# Designing a minibinder against a bacterial DUF1585 protein

A phenylalanine on a loop marks one edge of this site, which continues across several helices of the target, a bacterial DUF1585 domain-containing protein. The binder is a helical miniprotein of 67 residues.

Target sequence: MRKLKPTPRAAAQFSLTHIVLDGGAQTTAEAVDLLVNQLLRVSLSPQAREALISTLDEELGTAQLAQAESYMEHGLRVVAHLIMSSPQFQLA

Starting binder: SKEIKRLIEQLKIIAYIFSDPAGGYDDELAEEAKEILDKAENGEISEDELRDKFREFKRKVHRKLSQ

Computed backbone of the complex, before any changes:
Amino acid sequence: MRKLKPTPRAAAQFSLTHIVLDGGAQTTAEAVDLLVNQLLRVSLSPQAREALISTLDEELGTAQLAQAESYMEHGLRVVAHLIMSSPQFQLA
Amino acid sequence: SKEIKRLIEQLKIIAYIFSDPAGGYDDELAEEAKEILDKAENGEISEDELRDKFREFKRKVHRKLSQ
Repeated sequence: MRKLKPTPRAAAQFSLTHIVLDGGAQTTAEAVDLLVNQLLRVSLSPQAREALISTLDEELGTAQLAQAESYMEHGLRVVAHLIMSSPQFQLA
Repeated sequence: SKEIKRLIEQLKIIAYIFSDPAGGYDDELAEEAKEILDKAENGEISEDELRDKFREFKRKVHRKLSQ
């Protein structure tokens, strides 16, 4: 009667959390690097990269993504907005 | 091509960011990104047209975020 096959998670929600976790990121630095790679064609200066990592660290309260999995999306969006505000985004 | 797929993936991220009210919602930018995406995925524009539309769109995004 209730013969429901488990549906595969083919309908997994598109999100920045899924992008960074599926890309293998474990730390905020790795998440920043993944987002930069997705949104830019050029690298950032070391100083700009560190500023983004510090921003994400502050947003999440941890550098370990596993500790923030349930709430990291907002912090990832903040970082993505900063990347899109950079002049390097225009070159992409 | 690989370039078109790369641009489509970027547009998907951008459209997602602007369509969620929780973090930088902007209906106009989200709708424009989705329209460009739809044309690119249906083969309605060339790679050169997509690149041009995307460059212009990115300038709008940067201008909005820099206010």

Every structure and binding outcome here is computed, not measured. Initially, the binder's first helix lies against target Phe14, Gln38 and Arg77, and its third against target Met84, Phe89 and Gln90. Each trial makes substitutions in the reference, the best design so far.

## Trial 1: methionine in place of Glu9, histidine in place of Ser66

Does this pair damage binding? It doesn't; predicted binding improves. Neither original residue holds a steady contact. Met9 now lays its nonpolar chain against target Phe14, while His66 rests on target Ser85 and hydrogen-bonds to its backbone. Either could help, and both enter the reference.

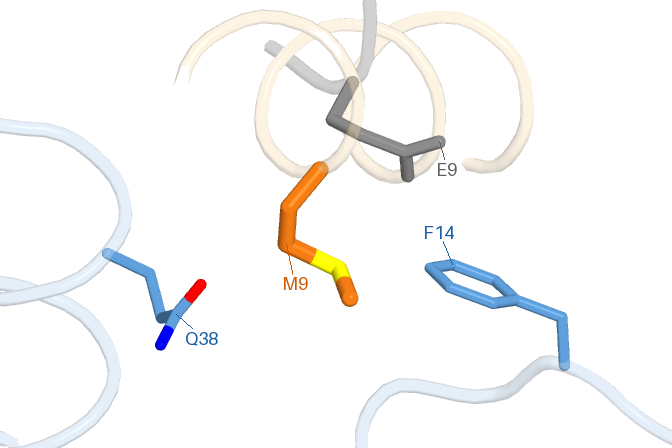
Methionine in place of Glu9 with target Phe14 and Gln38; close-ups show old side chains gray, new ones orange and target residues blue. These views use one predicted model apiece and draw its polar contacts as dashes; a bond that most other predictions lack is treated as absent in the text.

## Trial 2: alanine in place of Gln10, methionine in place of Phe18, tyrosine in place of His62

What do these substitutions mean for binding? It is predicted to be greatly enhanced. His62 meets only target Gln90, whereas the larger tyrosine ring also covers Ser85, Ser86 and Pro87. Ala10 gives up a hydrogen bond to target Gln38, and Met18 only grazes Met84, but binder Ile14 gains target Leu39 and Met84. Broader packing may explain the gain. All three are kept.

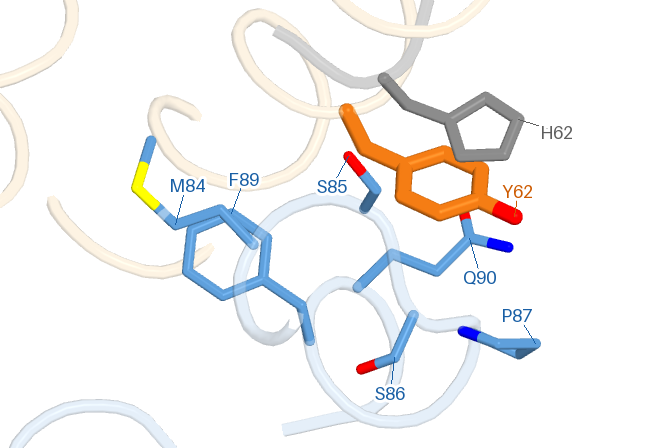
Tyrosine in place of His62, with target Ser85, Ser86, Pro87 and Gln90.

## Trial 3: glutamate in place of Arg6, isoleucine in place of Ala10, threonine in place of Asp20

Does affinity improve? No, predicted affinity drops sharply, and the reference stays. Glu6 removes a like-charge pairing with target Arg41 but forms no salt bridge, and Thr20 loses the one to target Arg77. Ile10 presses on target Gln38 and Leu39, possibly displacing binder Ile13 and Ile14, which each lose a contact there.

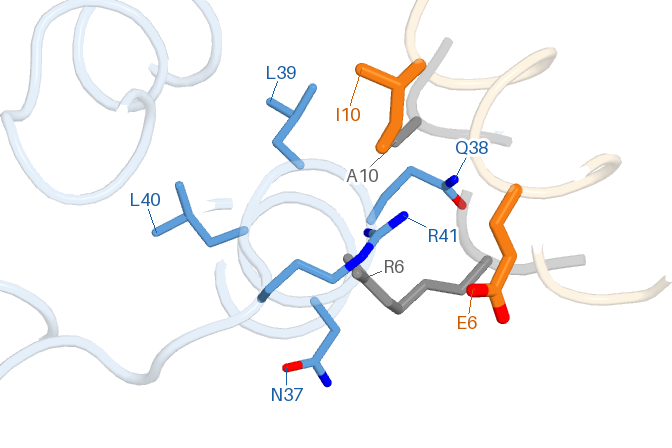
Glutamate in place of Arg6 and isoleucine in place of Ala10, with target Gln38, Leu39 and Arg41.

## Trial 4: valine in place of Ile4

Does the target gain a stronger partner? No, a roughly equivalent one is predicted. Neither side chain makes steady contact with the target, and Ile4 stays.

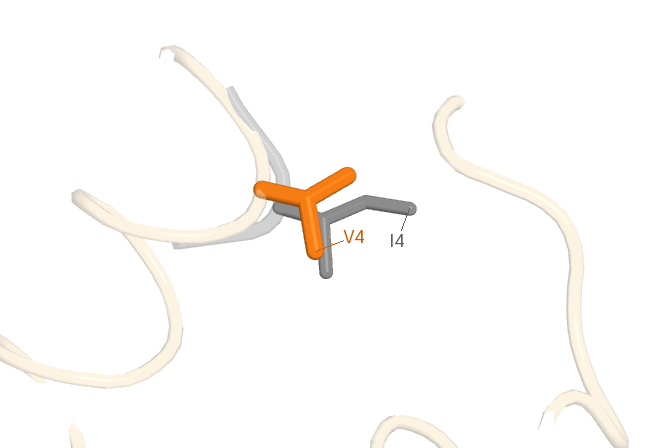
Valine in place of Ile4, with no target residue close enough to draw.

## Trial 5: tyrosine in place of Lys34

Does tyrosine damage binding? It doesn't; predicted binding is stable. On the binder's second helix, lysine has no steady partner and tyrosine merely brushes target Ala11. The reference is unchanged.

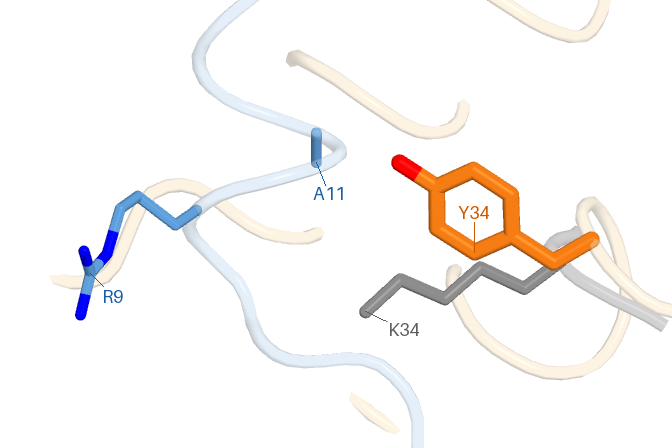
Tyrosine in place of Lys34, with target Arg9 and Ala11.

## Trial 6: leucine in place of Ile13, tyrosine in place of Lys58, serine in place of Val61, threonine in place of Leu65

How does binding respond? It is predicted to be greatly reduced, and the model cannot place the binder reliably. In the reference, Ile13 nestles among target Leu16, Ile19, Gln38 and Leu39, Lys58 and Val61 meet target Phe89, and Leu65 covers His81 and Met84. Disturbing both contacting helices, partly with small polar residues, may remove too much nonpolar packing. None is kept.

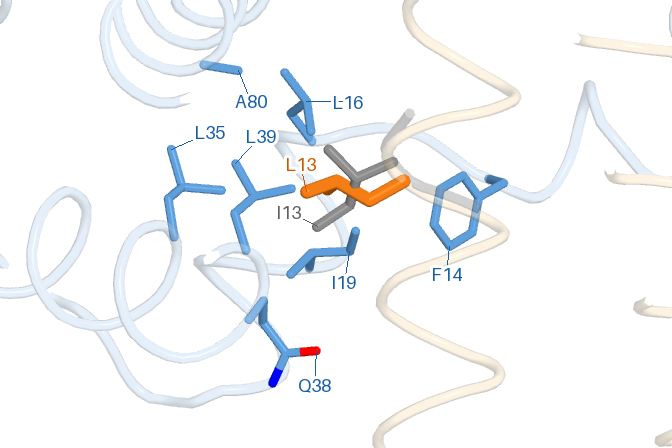
Leucine in place of Ile13, with target Leu16, Ile19, Gln38 and Leu39.

## Trial 7: leucine in place of Phe54

Does leucine raise affinity? Yes, predicted affinity improves, and Leu54 joins the reference. Neither residue steadily touches the target, so the effect is presumably indirect. Binder Met18 now packs against target Met84, and Lys58 hydrogen-bonds to the target's Leu39 backbone, although Met9 loses Gln38.

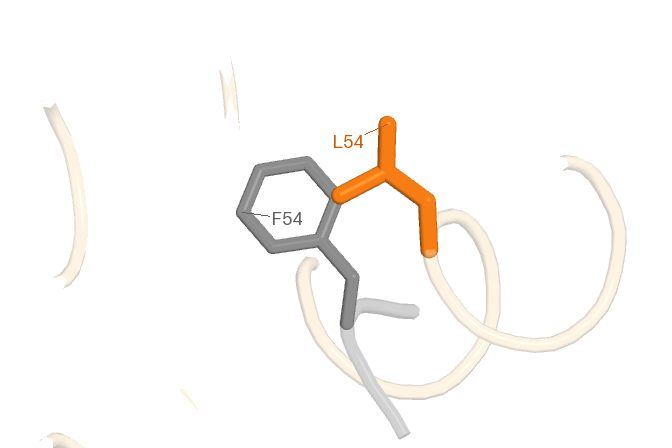
Leucine in place of Phe54, with no target residue close enough to draw.

## Trial 8: methionine in place of Leu7, aspartate in place of Ala15, phenylalanine in place of Gly23, glutamate in place of Asp52

Is this a stronger partner for the target? Yes, according to the prediction. Gly23, in a binder loop, has no steady contact, whereas phenylalanine spreads its ring over target Arg77, Val78 and His81. The other new residues hold no steady contacts, making the ring the likeliest contributor, though it is not tested alone. All four carry forward.

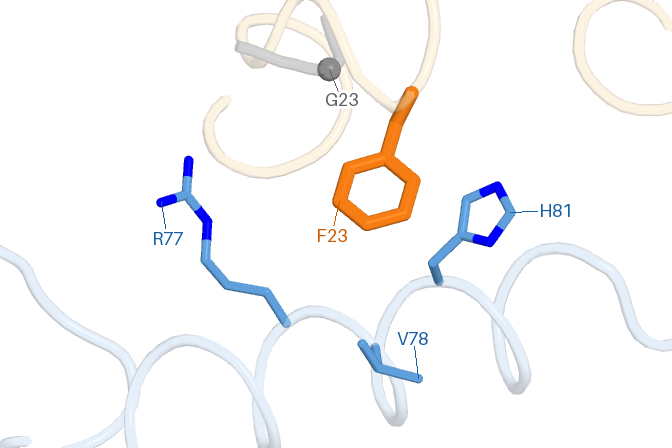
Phenylalanine in place of Gly23, with target Arg77, Val78 and His81.

## Trial 9: valine in place of Ile17

Does the smaller side chain damage binding? It doesn't; predicted binding improves. Valine gives up target Ala80 but keeps Arg77, His81 and Met84. The backbones of binder Tyr16 and Val17 now hydrogen-bond to Arg77, and Phe23 reaches target His74. Shedding one carbon may let the helix settle closer. Val17 enters the reference.

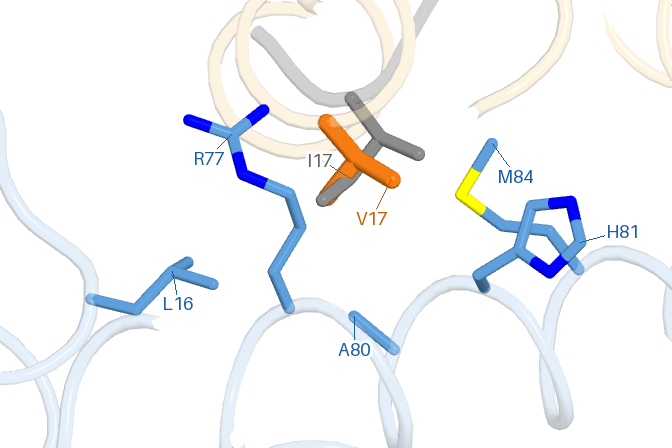
Valine in place of Ile17, with target Arg77, Ala80, His81 and Met84.

## Trial 10: arginine in place of Lys58, valine in place of Leu65

What happens to binding? It is predicted to fall steeply. Lys58 hydrogen-bonds to the target backbone at Leu39 and Ala92; arginine, despite its matching charge, keeps only the first bond. The shorter Val65 trades target Met84 for Ser85. Both backbone bonds to target Arg77 also vanish, suggesting a shifted fit. The reference stays.

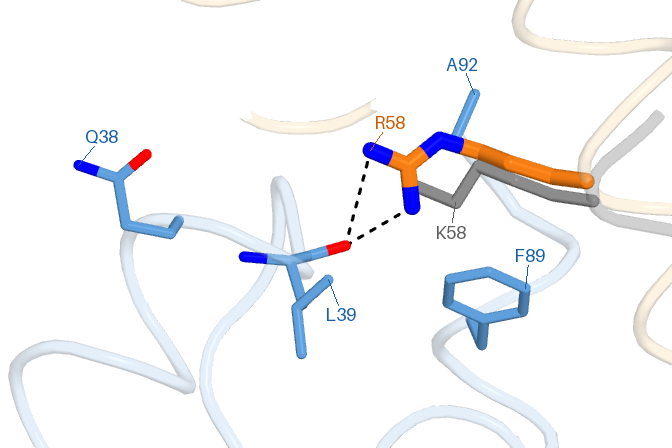
Arginine in place of Lys58, with target Leu39, Phe89 and Ala92.

## Trial 11: alanine in place of Arg6, leucine in place of Ile13, isoleucine in place of Val17, tryptophan in place of Tyr62

Does this set improve affinity? No, predicted affinity drops a long way. Ala6 loses target Asn37 and Arg41, Leu13 loses Ile19, and Ile17 lacks valine's backbone bond to Arg77. Trp62 adds hydrogen bonds to the target backbone but leaves Pro87. Shape may matter more than bulk here, though no single cause is isolated. None is kept.

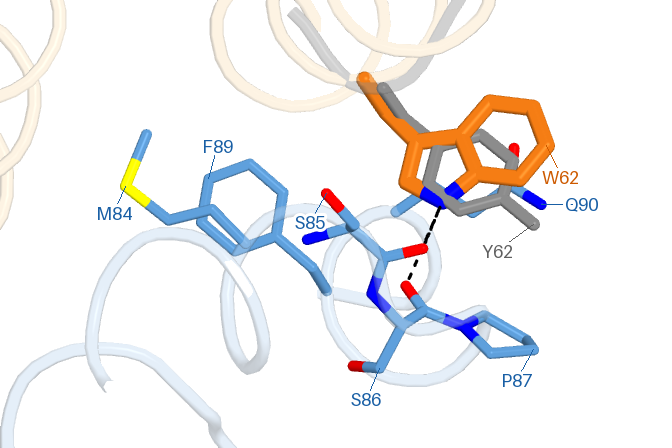
Tryptophan in place of Tyr62, with target Ser85, Ser86, Pro87, Phe89 and Gln90.

## Trial 12: serine in place of Arg6, leucine in place of Met9, phenylalanine in place of Tyr62, valine in place of Leu65

Does the target get a stronger partner? No, a weaker one is predicted. Phe62 preserves tyrosine's contacts, Leu9 retains target Phe14 and Ile19, and Ser6 hydrogen-bonds to Gln38. However, Val65 again loses target Met84, and the backbone bonds to Arg77 disappear, which may account for the decline. The reference holds.

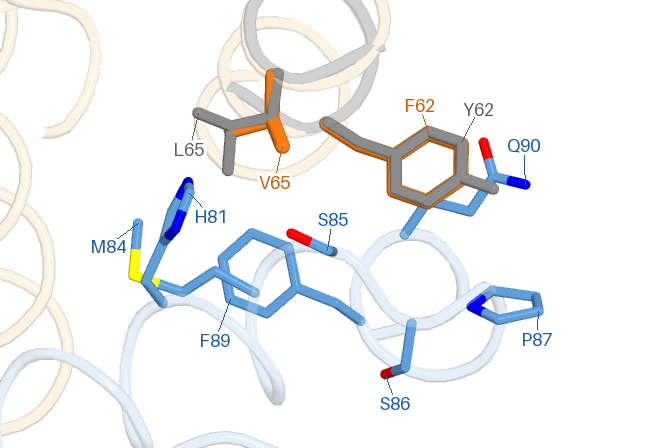
Phenylalanine in place of Tyr62 and valine in place of Leu65, with target His81, Met84, Ser85 and Pro87.

## Trial 13: glutamate in place of Tyr16, asparagine in place of Val17, histidine in place of Phe23

Do these polar residues damage binding? They do; predicted binding suffers badly. Tyr16 packs against target Phe14, Leu16, Glu73 and Arg77, hydrogen-bonding to the last two. Glutamate gains a salt bridge to Arg77 but covers less and sits near the like-charged Glu73. Asn17 loses target His81, while His23 hydrogen-bonds to it but loses His74 and Val78. The new polar bonds apparently cannot repay the lost packing, and the set is dropped.

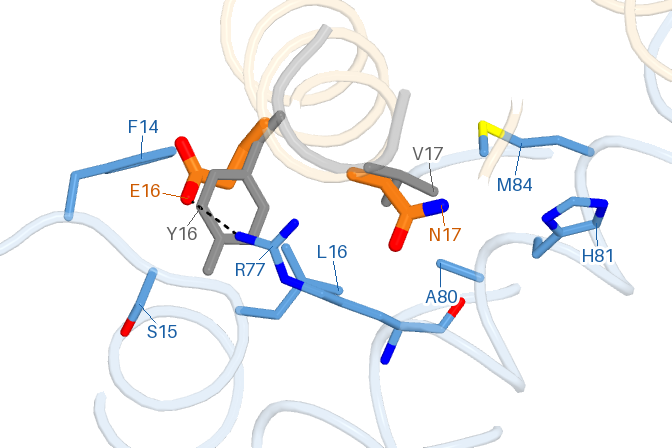
Glutamate in place of Tyr16 and asparagine in place of Val17, with target Phe14, Leu16, Arg77 and Met84.

## Trial 14: serine in place of Arg6, valine in place of Tyr62

What is the consequence for binding? A large reduction is predicted. Ser6 leaves target Asn37 and Arg41 and only skims Gln38. Val62 meets target Phe89 and Gln90 but abandons Ser85, Ser86 and Pro87, probably for lack of a broad ring. The backbone bonds to Arg77 go too. Neither is kept.

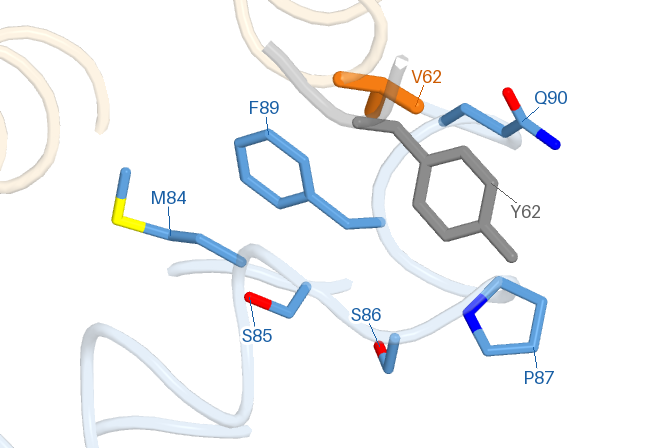
Valine in place of Tyr62, with target Ser85, Ser86, Pro87, Phe89 and Gln90.

## Trial 15: alanine in place of Arg6

Does alanine alone improve affinity? No, predicted affinity is about steady, so Arg6 stays. Losing a hydrogen bond to the target's Asn37 backbone may be offset by removing a positive charge beside Arg41. This suggests that the losses in trials 11, 12 and 14 stem mainly from substitutions at other positions.

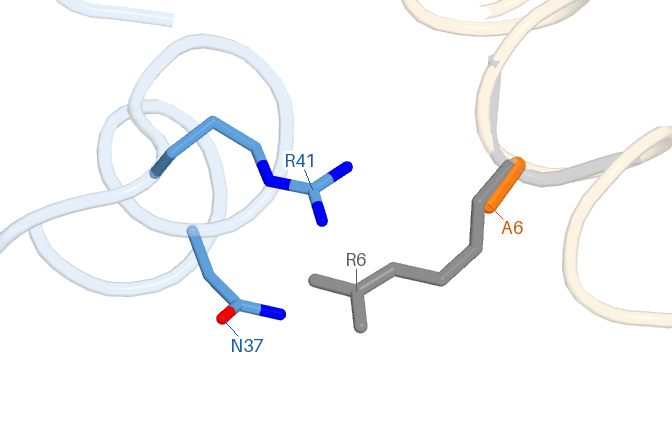
Alanine in place of Arg6, with target Asn37 and Arg41.

## Trial 16: threonine in place of Ile13

Does threonine make a stronger partner? No, a far weaker one is predicted. It hydrogen-bonds to target Gln38 and keeps Leu39, but loses isoleucine's packing against Phe14, Leu16 and Ile19. The backbone bonds to Arg77 also break. A small polar side chain seems unable to fill this greasy pocket, and Ile13 stays.

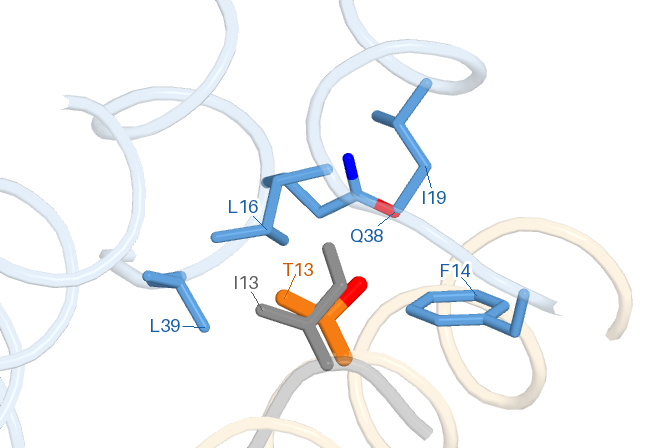
Threonine in place of Ile13, with target Phe14, Leu16, Ile19, Gln38 and Leu39.

## Trial 17: threonine in place of Ile14, tyrosine in place of Phe23

Does this pair damage binding? It does; predicted binding suffers. Thr14 keeps target Met84 and Phe89 but loses Leu39. Of phenylalanine's partners, Tyr23 retains only target His81. Either new hydroxyl could be unwelcome against nonpolar surface, and the reference stands.

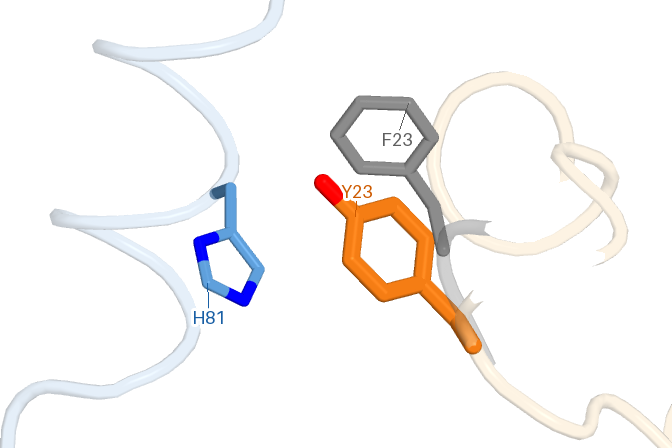
Tyrosine in place of Phe23 with target His81, the old binder laid onto the new pose.

## Trial 18: alanine in place of Ile14, valine in place of Ser19, leucine in place of Asp20, phenylalanine in place of His66

How does binding fare? It is predicted to be much reduced. Ala14 loses target Leu39 and Phe89, plausibly leaving a gap. Val19 has no steady contact, Leu20 still leans on target Arg77, and Phe66 cannot form histidine's hydrogen bond to Ser85. New contacts from binder Tyr25 to target His81 and Met84 do not rescue the set, which is dropped.

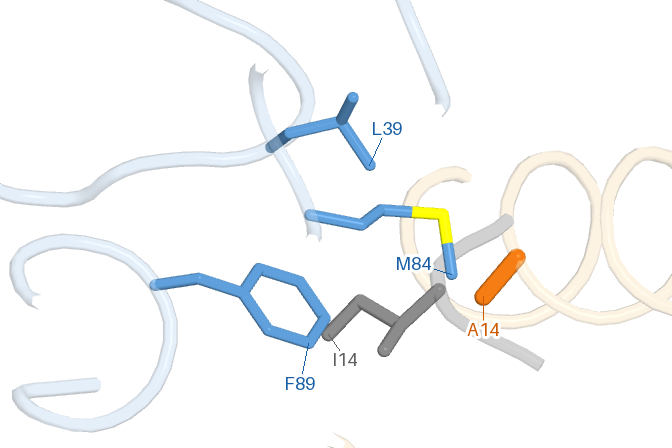
Alanine in place of Ile14, with target Leu39, Met84 and Phe89.

## The overall best design

The reference from trial 9 is the best design. It combines the substitutions of trials 1, 2, 7, 8 and 9, has a confidently modelled interface, and is predicted to bind far better than the start.

Final binder: SKEIKRMIMALKIIDYVMSDPAFGYDDELAEEAKEILDKAENGEISEDELREKLREFKRKVYRKLHQ

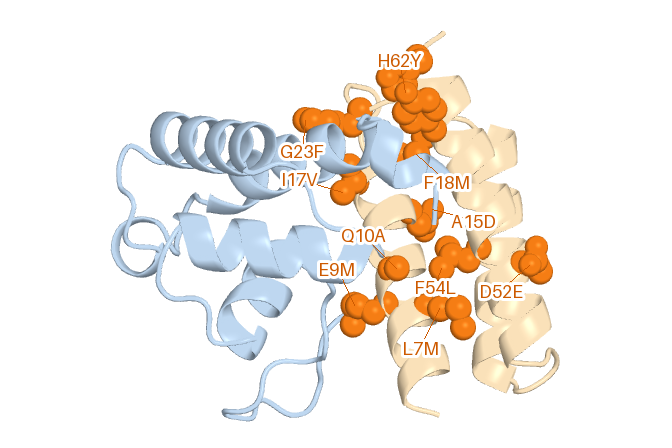
The final complex, with the target pale blue, the binder pale orange and side chains that differ from the start as orange spheres.

## What this target wants

On the binder's first helix, the predictions favor closely fitted nonpolar side chains: Ile13 among target Phe14, Leu16, Ile19 and Leu39, and the compact Val17 beside target Arg77. Single substitutions support both, as they do leucine over phenylalanine at binder position 54, away from the interface.

Evidence from combined substitutions favors Met9 against target Phe14 and Ile14 against Leu39, Met84 and Phe89, with a small residue at binder position 10. It also favors aromatic rings: Tyr16 by target Glu73 and Arg77, Phe23 over Val78 and His81, and Tyr62 across Ser85 to Pro87. On the third helix, Lys58 and His66 supply hydrogen bonds to the target backbone, while Val61 and Leu65 cover target Phe89 and Met84 respectively.

Binder positions 4, 6 and 34 tolerate the single substitutions tried. The predictions argue against polar residues at binder positions 13, 14 and 17, against shrinking 62 or 65, and against trading broad packing for an isolated hydrogen bond or salt bridge.